The target is a phosphopantetheine-binding protein from Actinomycetes.

Target sequence: MNREQTVEHIRVALSKVLDREIAQLSEDVRLVEDLSLDSTSVIELLMALEDIMGVELDVEDLQPEVFETVASLADYLVT

Starting antibody Fv, with VH and VL each numbered sequentially: VH: EVKLQESGPGLVAPSQSLSITCTVSGFSLTKYAVNWVRQPPGKGLEWLGMIGYDGETYYNSALKSRLSISKDNSKSQVFLKMNSLQTDDTARYYCARPPGPLVFFFMRYWGQGTSVTVSS VL: DIELTQSPASLAVSLGQRATISCRASKSHSEISSRLMFWYQQKPGQPPKLLIYLRTRRASGVPDRFWGSGSGTDFTLNIHPVEEEDAATYYCQHLEGNKLTFGAGTKLEIK

Predicted structure:
């Protein structure tokens, strides 16, 4: 999966979790500080991403640094 | 091995304050959240609140005015304080940890709990 | 805040049969938020044990005779086949708005 597709998946998942349209998503956007995601929303974001990408993510292995920015989340997902 | 152990006063008089310490081992409080749950004798579970790895706290709305959760990362201790105790605060008090560092709000690892009786 | 109604309060099930325990949430905001449902088993004198997380996922070490399902505001825990060791009280838990709510519990007895 290429990085542009991964960032698009993140945009769609965020729009669903935040219940609003996000038209553009810069990779340097900070998920908590800029988008006000809380701990519950992070879990919901994971589940939305799993649906879109057709994968199951391991909640025990995920580190908070993965969710610092759109870029760090995209880095994690392409691997 | 992940362990949590609660330590509390056992018996407390009405109107006094409760202090319970959760001592943890096998993980760092700088990486994991800790939740507090109580269970009155013969009754169900009640979530009290939690403290995140970053120190952020969330509380049960009904108890928030009486409840304070704090921690000392270097001592591997989490503290529960509850003011203005009444007899219906009699319960077993548990601390518990989620399965991973990112998730805060469901509990894989539990202490054995400590019994607190509020009585004259 | 979400309220959880758990039913029945108790049930008795024969060995090898199916136990079904229900949990109803007072509201649901979205399909994804409805997945923030968890199930615990508690035996007398023990702390709760996580069985099911995120509505359908079994915790490590939980046998596949336990399974969760649901949608909207209605959720179930199923046990099939029921074994002697399954006698316990079962609690559902929901997560919304960084706050947890537990159901009142369902006591399962083996008859």
């Amino acid at each position: 999966m290429n990085r542009e597709q991964t960032v698009e998946h993140i945009r769609v998942a965020l729009s669903k979790v935040l219940d609003r349209e996000i038209a553009q998503l810069s990779e340097d956007v900070r998920l908590v500080e800029d988008l006000s995601l809380d701990s519950t929303s992070v879990i919901e974001l994971l589940m939305a991403l799993e649906d879109i990408m057709g994968v199951e993510l391991d909640v025990e292995d995920l580190q908070p640094e993965v969710f610092e920015t759109v870029a760090s989340l995209a880095d994690y997902l392409v691997t | 091995e992940v362990k949590l152990q609660e330590s509390g006063p056992g018996l407390v008089a009405p109107s006094q304050s409760l202090s319970i310490t959760c001592t943890v081992s096998g993980f760092s409080l700088t990486k994991y959240a800790v939740n507090w749950v109580r269970q009155p004798p013969g009754k169900g579970l009640e979530w009290l609140g939690m403290i995140g790895y970053d120190g952020e706290t969330y509380y049960n709305s009904a108890l928030k005015s009486r409840l304070s959760i704090s921690k000392d990362n270097s001592k591997s201790q989490v503290f529960l304080k509850m003011n203005s105790l009444q007899t219906d605060d009699t319960a077993r008090y548990y601390c518990a940890r989620p399965p991973g560092p990112l998730v805060f709000f469901f509990m894989r690892y539990w202490g054995q709990g400590t019994s607190v009786t509020v009585s004259s | 805040d979400i309220e959880l109604t758990q039913s029945p309060a108790s049930l008795a099930v024969s060995l090898g049969q199916r136990a079904t325990i229900s949990c109803r949430a007072s509201k649901s905001h979205s399909e994804i938020s409805s997945r923030l449902m968890f199930w615990y088993q508690q035996k007398p004198g023990q702390p709760p044990k996580l069985l099911i997380y995120l509505r359908t996922r079994r915790a490590s070490g939980v046998p596949d005779r336990f399974w969760g399902s649901g949608s909207g505001t209605d959720f179930t825990l199923n046990i099939h086949p029921v074994e002697e060791e399954d006698a316990a009280t079962y609690y559902c838990q929901h997560l919304e708005g960084n706050k947890l709510t537990f159901g009142a519990g369902t006591k399962l007895e083996i008859k």

All structures and binding outcomes here are computed predictions, and none rests on an experiment.

## Round 1

If the binder takes on VH F105N, VL S33K and VL R57V, its engagement with the target will likely be severely impaired. VH N105 trades packing against target S39 for a hydrogen bond, and VL K33 gains a salt bridge to target E44. However, VL V57 gives up arginine's salt bridge to target E50 and its packing against E56, a loss that may outweigh the gains. The starting Fv remains the working design.

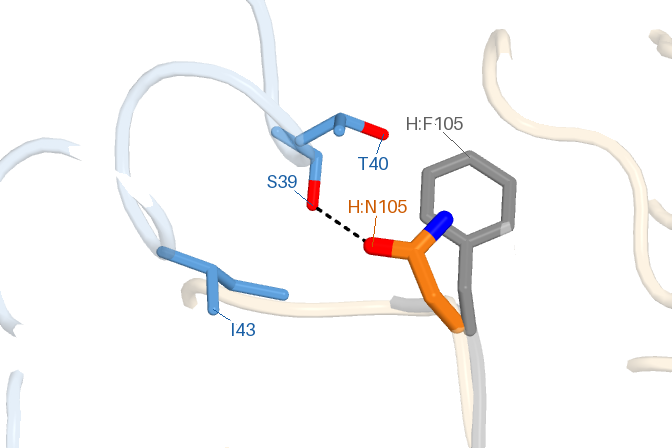
VH F105N, with the old side chain in gray, the new one in orange and target S39, T40 and I43 in blue. Throughout, dashed lines are the polar contacts of just the one model drawn; the text follows the consensus of the predictions, so the two can differ.

## Round 2

With VH Y53F, VL R57N and VL N98L, predicted binding goes down sharply. The variant cannot be placed reliably, so only the old contacts offer clues. Leucine cannot reproduce the side-chain hydrogen bonds from VL N98 to target D38 and T40, and VL N57 lacks the charge that pairs with target E50. VH F53 keeps a ring where tyrosine meets target P64.

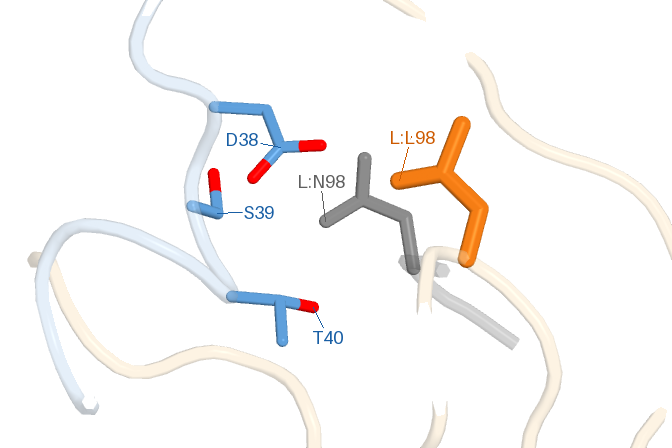
VL N98L, laid onto the working design's pose, beside target D38, S39 and T40.

## Round 3

Against the target, the variant with VH K31D and VL N98G is predicted to perform worse than the working design. VH position 31 makes no lasting contact before or after. VL G98 loses asparagine's hydrogen bonds to target D38 and T40 and only grazes T40, making it the likelier cause. New contacts elsewhere, including VL L54 against target I43, apparently do not compensate.

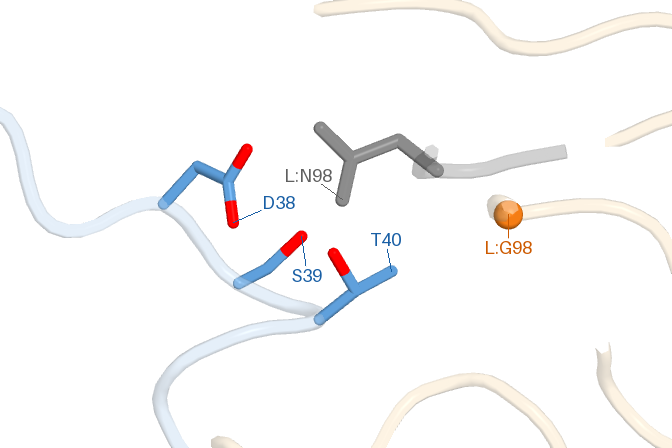
VL N98G beside target D38, S39 and T40.

## Round 4

The modelled interaction with VH F104L, VL L36I and VL R57N loses much of its strength. VH L104 still rests against target S39, and VL I36 against target E44. VL N57, though, lets go of target E50 and E56, while the unchanged VL N98 loses target D38. As in round 1, the missing salt bridge is a plausible contributor.

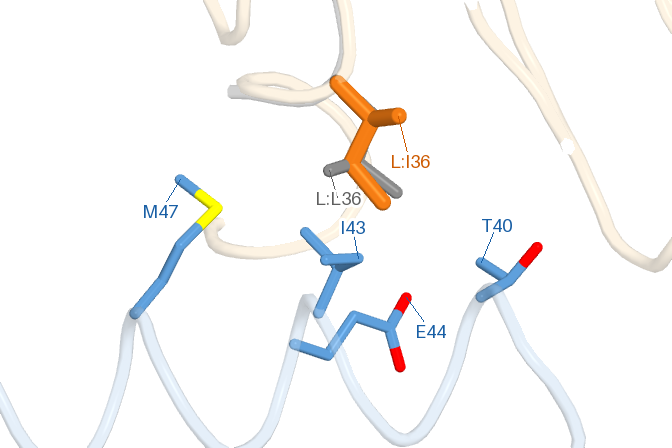
VL L36I near target T40, I43, E44 and M47.

## Round 5

In the mutant carrying VH G100R, VL L36F and VL N98F, computed binding is greatly diminished. No dependable complex emerges. Each swap adds bulk: VH position 100 near target V59 and E60, VL position 36 against target E44, and VL position 98 at target D38 and T40. Crowding and the loss of asparagine's hydrogen bonds are both possible explanations.

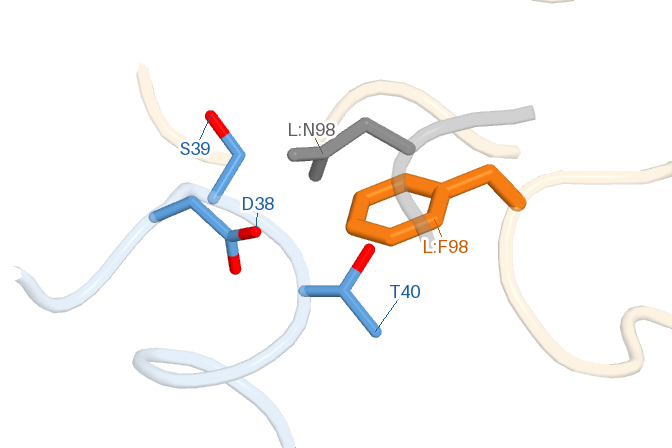
VL N98F with target D38, S39 and T40.

## Round 6

Should the binder carry VH V103P, VL R35K and VL G97N, its affinity is expected to rise. VL K35 keeps arginine's packing against target M47 and its salt bridge to D51, as suits another long, positive side chain. VH P103 has less contact with target I43 than valine does, and VL N97, like glycine, only brushes target T40.

Elsewhere, VL E31 no longer sits close to the similarly negative target D51, though packing at target K16 and T40 is lost. Less repulsion may help, but the same relief occurs in rounds 1 and 4, so the contacts do not fully explain the gain. All three swaps enter the working design.

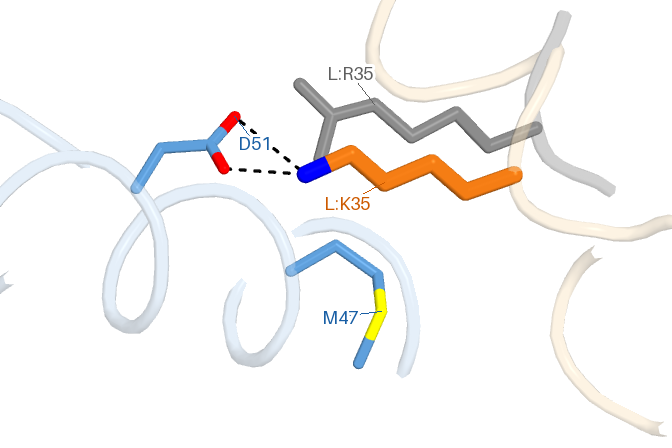
VL R35K beside target M47 and D51.

## Round 7

If the binder takes on VH P101R, VH F105L and VL E96S, its engagement is predicted to be enhanced. VH R101 keeps proline's contact with target P64, packs against and hydrogen-bonds to Q63, and forms a salt bridge with E65. VH L105 settles against the hydrophobic target residues I43 and V59, whereas phenylalanine only skims I43. VL position 96 stays marginal at target T40. The VH swaps therefore look the likelier contributors, and all three are carried forward.

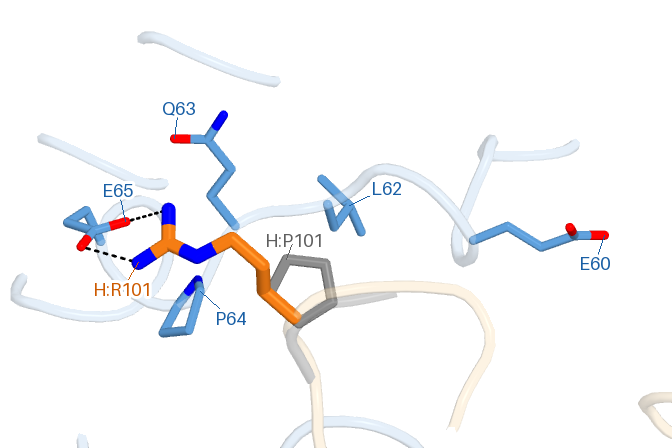
VH P101R among target E60, L62, Q63, P64 and E65.

## Round 8

With VL L36N and VL N97T, modelled binding drops steeply. VL L36 lies against target E44, whereas asparagine makes only glancing contact there. Leucine may suit this spot because a glutamate offers a nonpolar stem as well as a charged tip. VL T97 gains a hydrogen bond from its backbone to target T40, but VL N98 loses its bond to the T40 backbone.

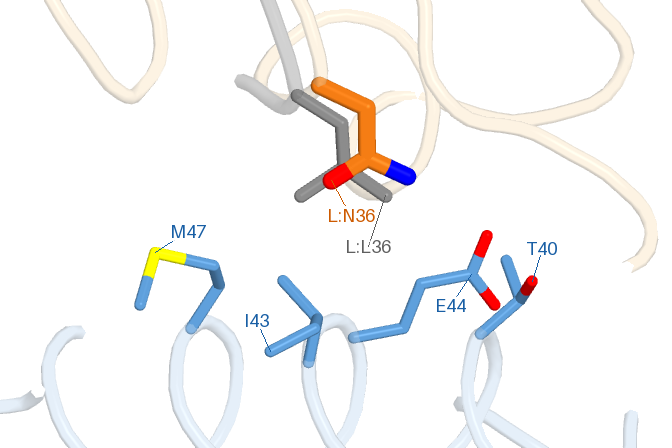
VL L36N near target T40, I43, E44 and M47.

## Round 9

The variant with VH Y53L, VH F104Y and VL L95T is predicted to bind less well than the working design. VH Y104 preserves the contact with target S39. The smaller VH L53 no longer holds target P64, and VL T95 retains little of leucine's contact with target T40. VH L105 and F106 also lose target V59 and E60, respectively, suggesting a cost spread across the interface.

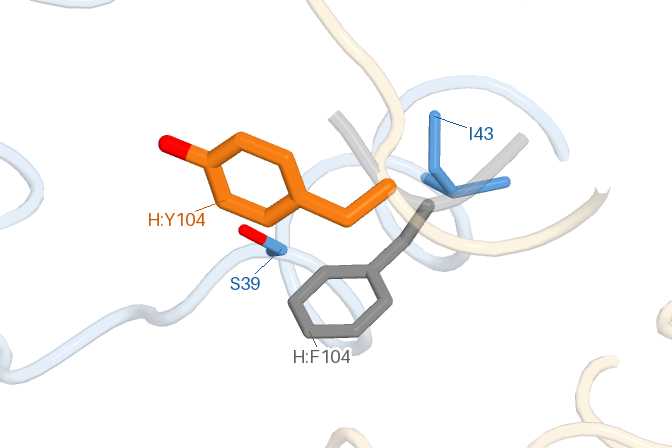
VH F104Y beside target S39 and I43.

## Round 10

The computed interaction with VH F106K, VL Y53W and VL L54V is far weaker than the working design's. VH K106 adds a salt bridge to the existing packing at target E60, and VL R57 gains one to target E56. Meanwhile, VL W53 exchanges tyrosine's hydrogen bond to target E60 for packing against V59, and the shorter VL V54 keeps target M47 but loses V59. Extra salt bridges alone do not ensure a better prediction, and the contacts do not single out a cause.

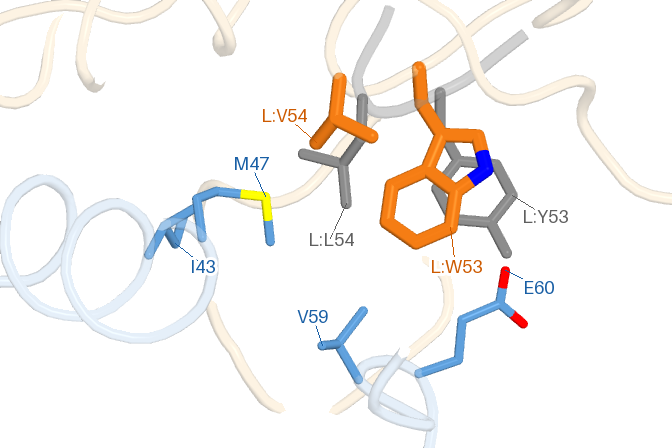
VL L54V and VL Y53W with target I43, M47, V59 and E60.

## Round 11

In the mutant carrying VH G100F, VH R101G and VL L54F, predicted binding is diminished. Both rings add hydrophobic contact: VH F100 reaches target I43, V59 and L62, and VL F54 adds target I43. VH G101, however, gives up arginine's hold on target Q63, P64 and E65, and VH L102 loses P64 too. Although VH K31 picks up a salt bridge to target E65, the losses along this loop may outweigh the new packing.

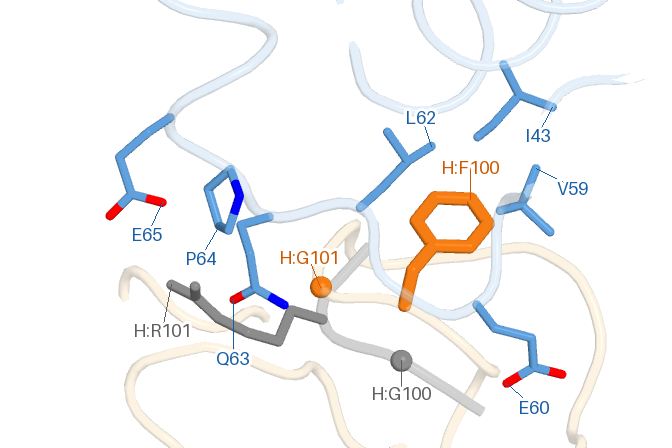
VH R101G and VH G100F with target I43, V59, E60 and L62 through E65.

## Round 12

Should the binder carry VH L102S, VL I32Q and VL R57I, its predicted affinity falls sharply. The variant has no trustworthy placement. In the working design, VH L102 contacts target L62, P64 and F67, a nonpolar patch that a small, polar serine probably fills poorly. VL Q32 puts a polar group where isoleucine meets target E44 and A48, and VL I57 cannot form the salt bridge to target E50.

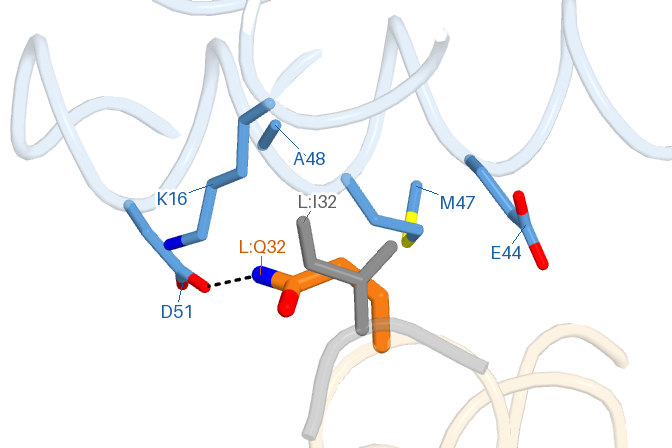
VL I32Q with target K16, E44, M47, A48 and D51.

## Round 13

If the binder takes on VH F104I, L105R and F106I, its engagement is expected to be greatly impaired. VH I104 shifts from target S39 to I43. VH R105 loses leucine's packing against target I43 and V59, consistent with a charge being ill-suited to that hydrophobic surface. Target E60 loses both its packing with VH position 106 and its hydrogen bond from VL Y53.

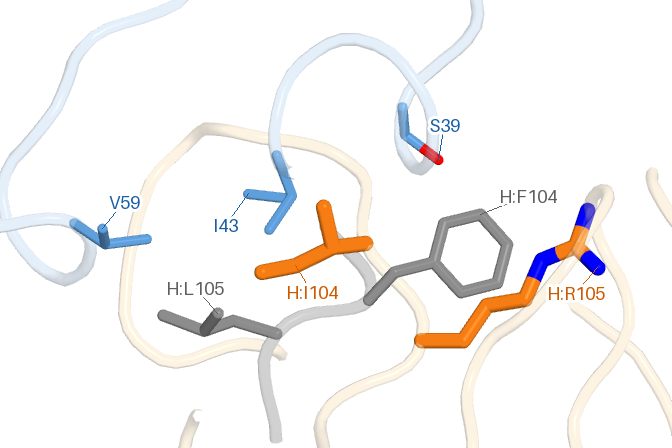
VH F104I and VH L105R beside target S39, I43 and V59.

## Round 14

With VH L102F, VH L105D and VL R57F, computed binding goes far down. The bound arrangement is uncertain, leaving several suspects. VH F102 may be too bulky for leucine's place at target L62, P64 and F67. VH D105 brings a charge toward the nonpolar target I43 and V59, and VL F57 removes the positive partner of target E50.

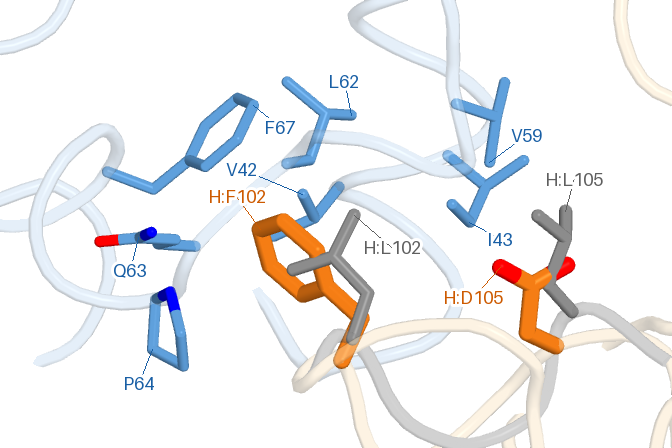
VH L102F and VH L105D with target V42, I43, V59, L62, Q63, P64 and F67.

## Round 15

Against the target, the variant with VH P99M and F106P is predicted to perform better than the working design. VH M99 maintains the packing against target E60, while VH P106 relinquishes it. Between them, VH L102 gains target V42 and VH P103 gains target S39, although hydrogen bonds from VH R101 to target Q63 and VL Y53 to target E60 disappear. Moving a proline may reshape this loop, CDR-H3, favorably, but neither swap is tested alone. Both join the working design.

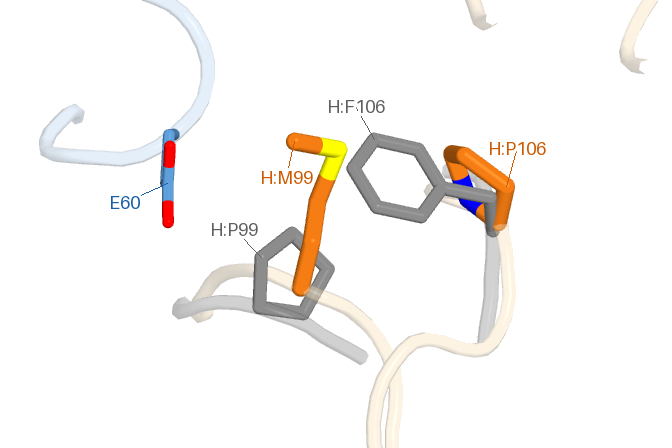
VH P99M and VH F106P beside target E60.

## Round 16

The modelled interaction with VH Y58N, VH F104Q and VL L36S loses a great deal of strength. VH N58 gives up only a faint contact with target S39, while VH Q104 adds a hydrogen bond to the S39 backbone and packing against target I43. VL S36 loses target E44, and nearby VL I32 loses target E44 and A48. Loosening of this VL loop seems the likeliest explanation, and the swaps are not kept.

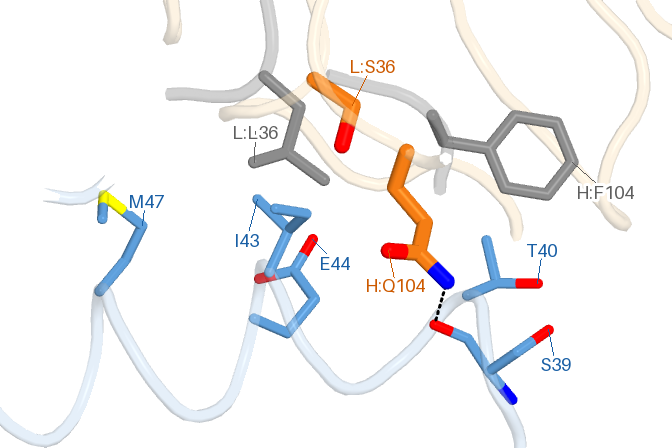
VH F104Q and VL L36S with target S39, T40, I43, E44 and M47.

## What the predictions favor

The best design comes from round 15 and is predicted to bind far better than the starting Fv. It carries VH P99M, P101R, V103P, F105L and F106P, together with VL R35K, E96S and G97N.

Final sequence: VH: EVKLQESGPGLVAPSQSLSITCTVSGFSLTKYAVNWVRQPPGKGLEWLGMIGYDGETYYNSALKSRLSISKDNSKSQVFLKMNSLQTDDTARYYCARPMGRLPFLPMRYWGQGTSVTVSS VL: DIELTQSPASLAVSLGQRATISCRASKSHSEISSKLMFWYQQKPGQPPKLLIYLRTRRASGVPDRFWGSGSGTDFTLNIHPVEEEDAATYYCQHLSNNKLTFGAGTKLEIK

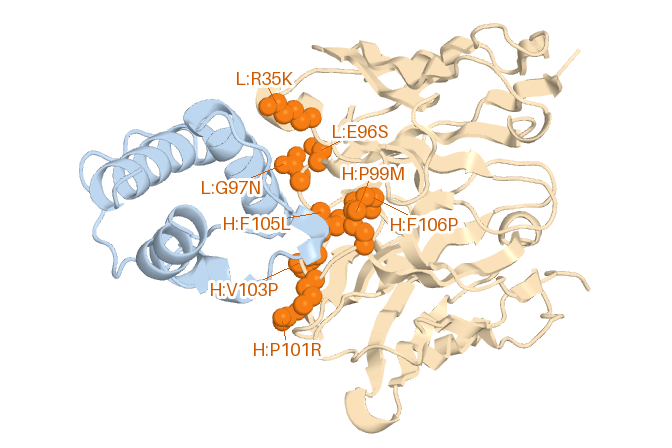
The final complex, with the target in pale blue, the binder in pale orange and side chains changed from the start as orange spheres.

Because swaps always arrive in groups, each position's preference is an inference. The predictions favor a nonpolar center built from leucines: VH L102 against target V42, P64 and F67, VH L105 against target I43 and V59, and VL L54 against target M47 and V59. Further packing comes from aliphatic VL I32 and L36 at target E44, VL L95 at target T40, and aromatic VH Y53 and F104 at target P64 and S39, respectively. VH M99, P103 and P106 may help by shaping CDR-H3.

Around this center, the favored design meets acidic residues with long, positive side chains: VL R57 at target E50, VL K35 at target D51 and VH R101 at target E65. It also keeps the small amide of VL N98 hydrogen-bonded to target D38 and T40.

The predictions disfavor variants that remove the charge of VL R57, replace VL N98 with glycine or a hydrophobic residue, exchange VL L36 or VH L102, or put a polar or charged side chain at VH position 105. New contacts elsewhere do not rescue any of them.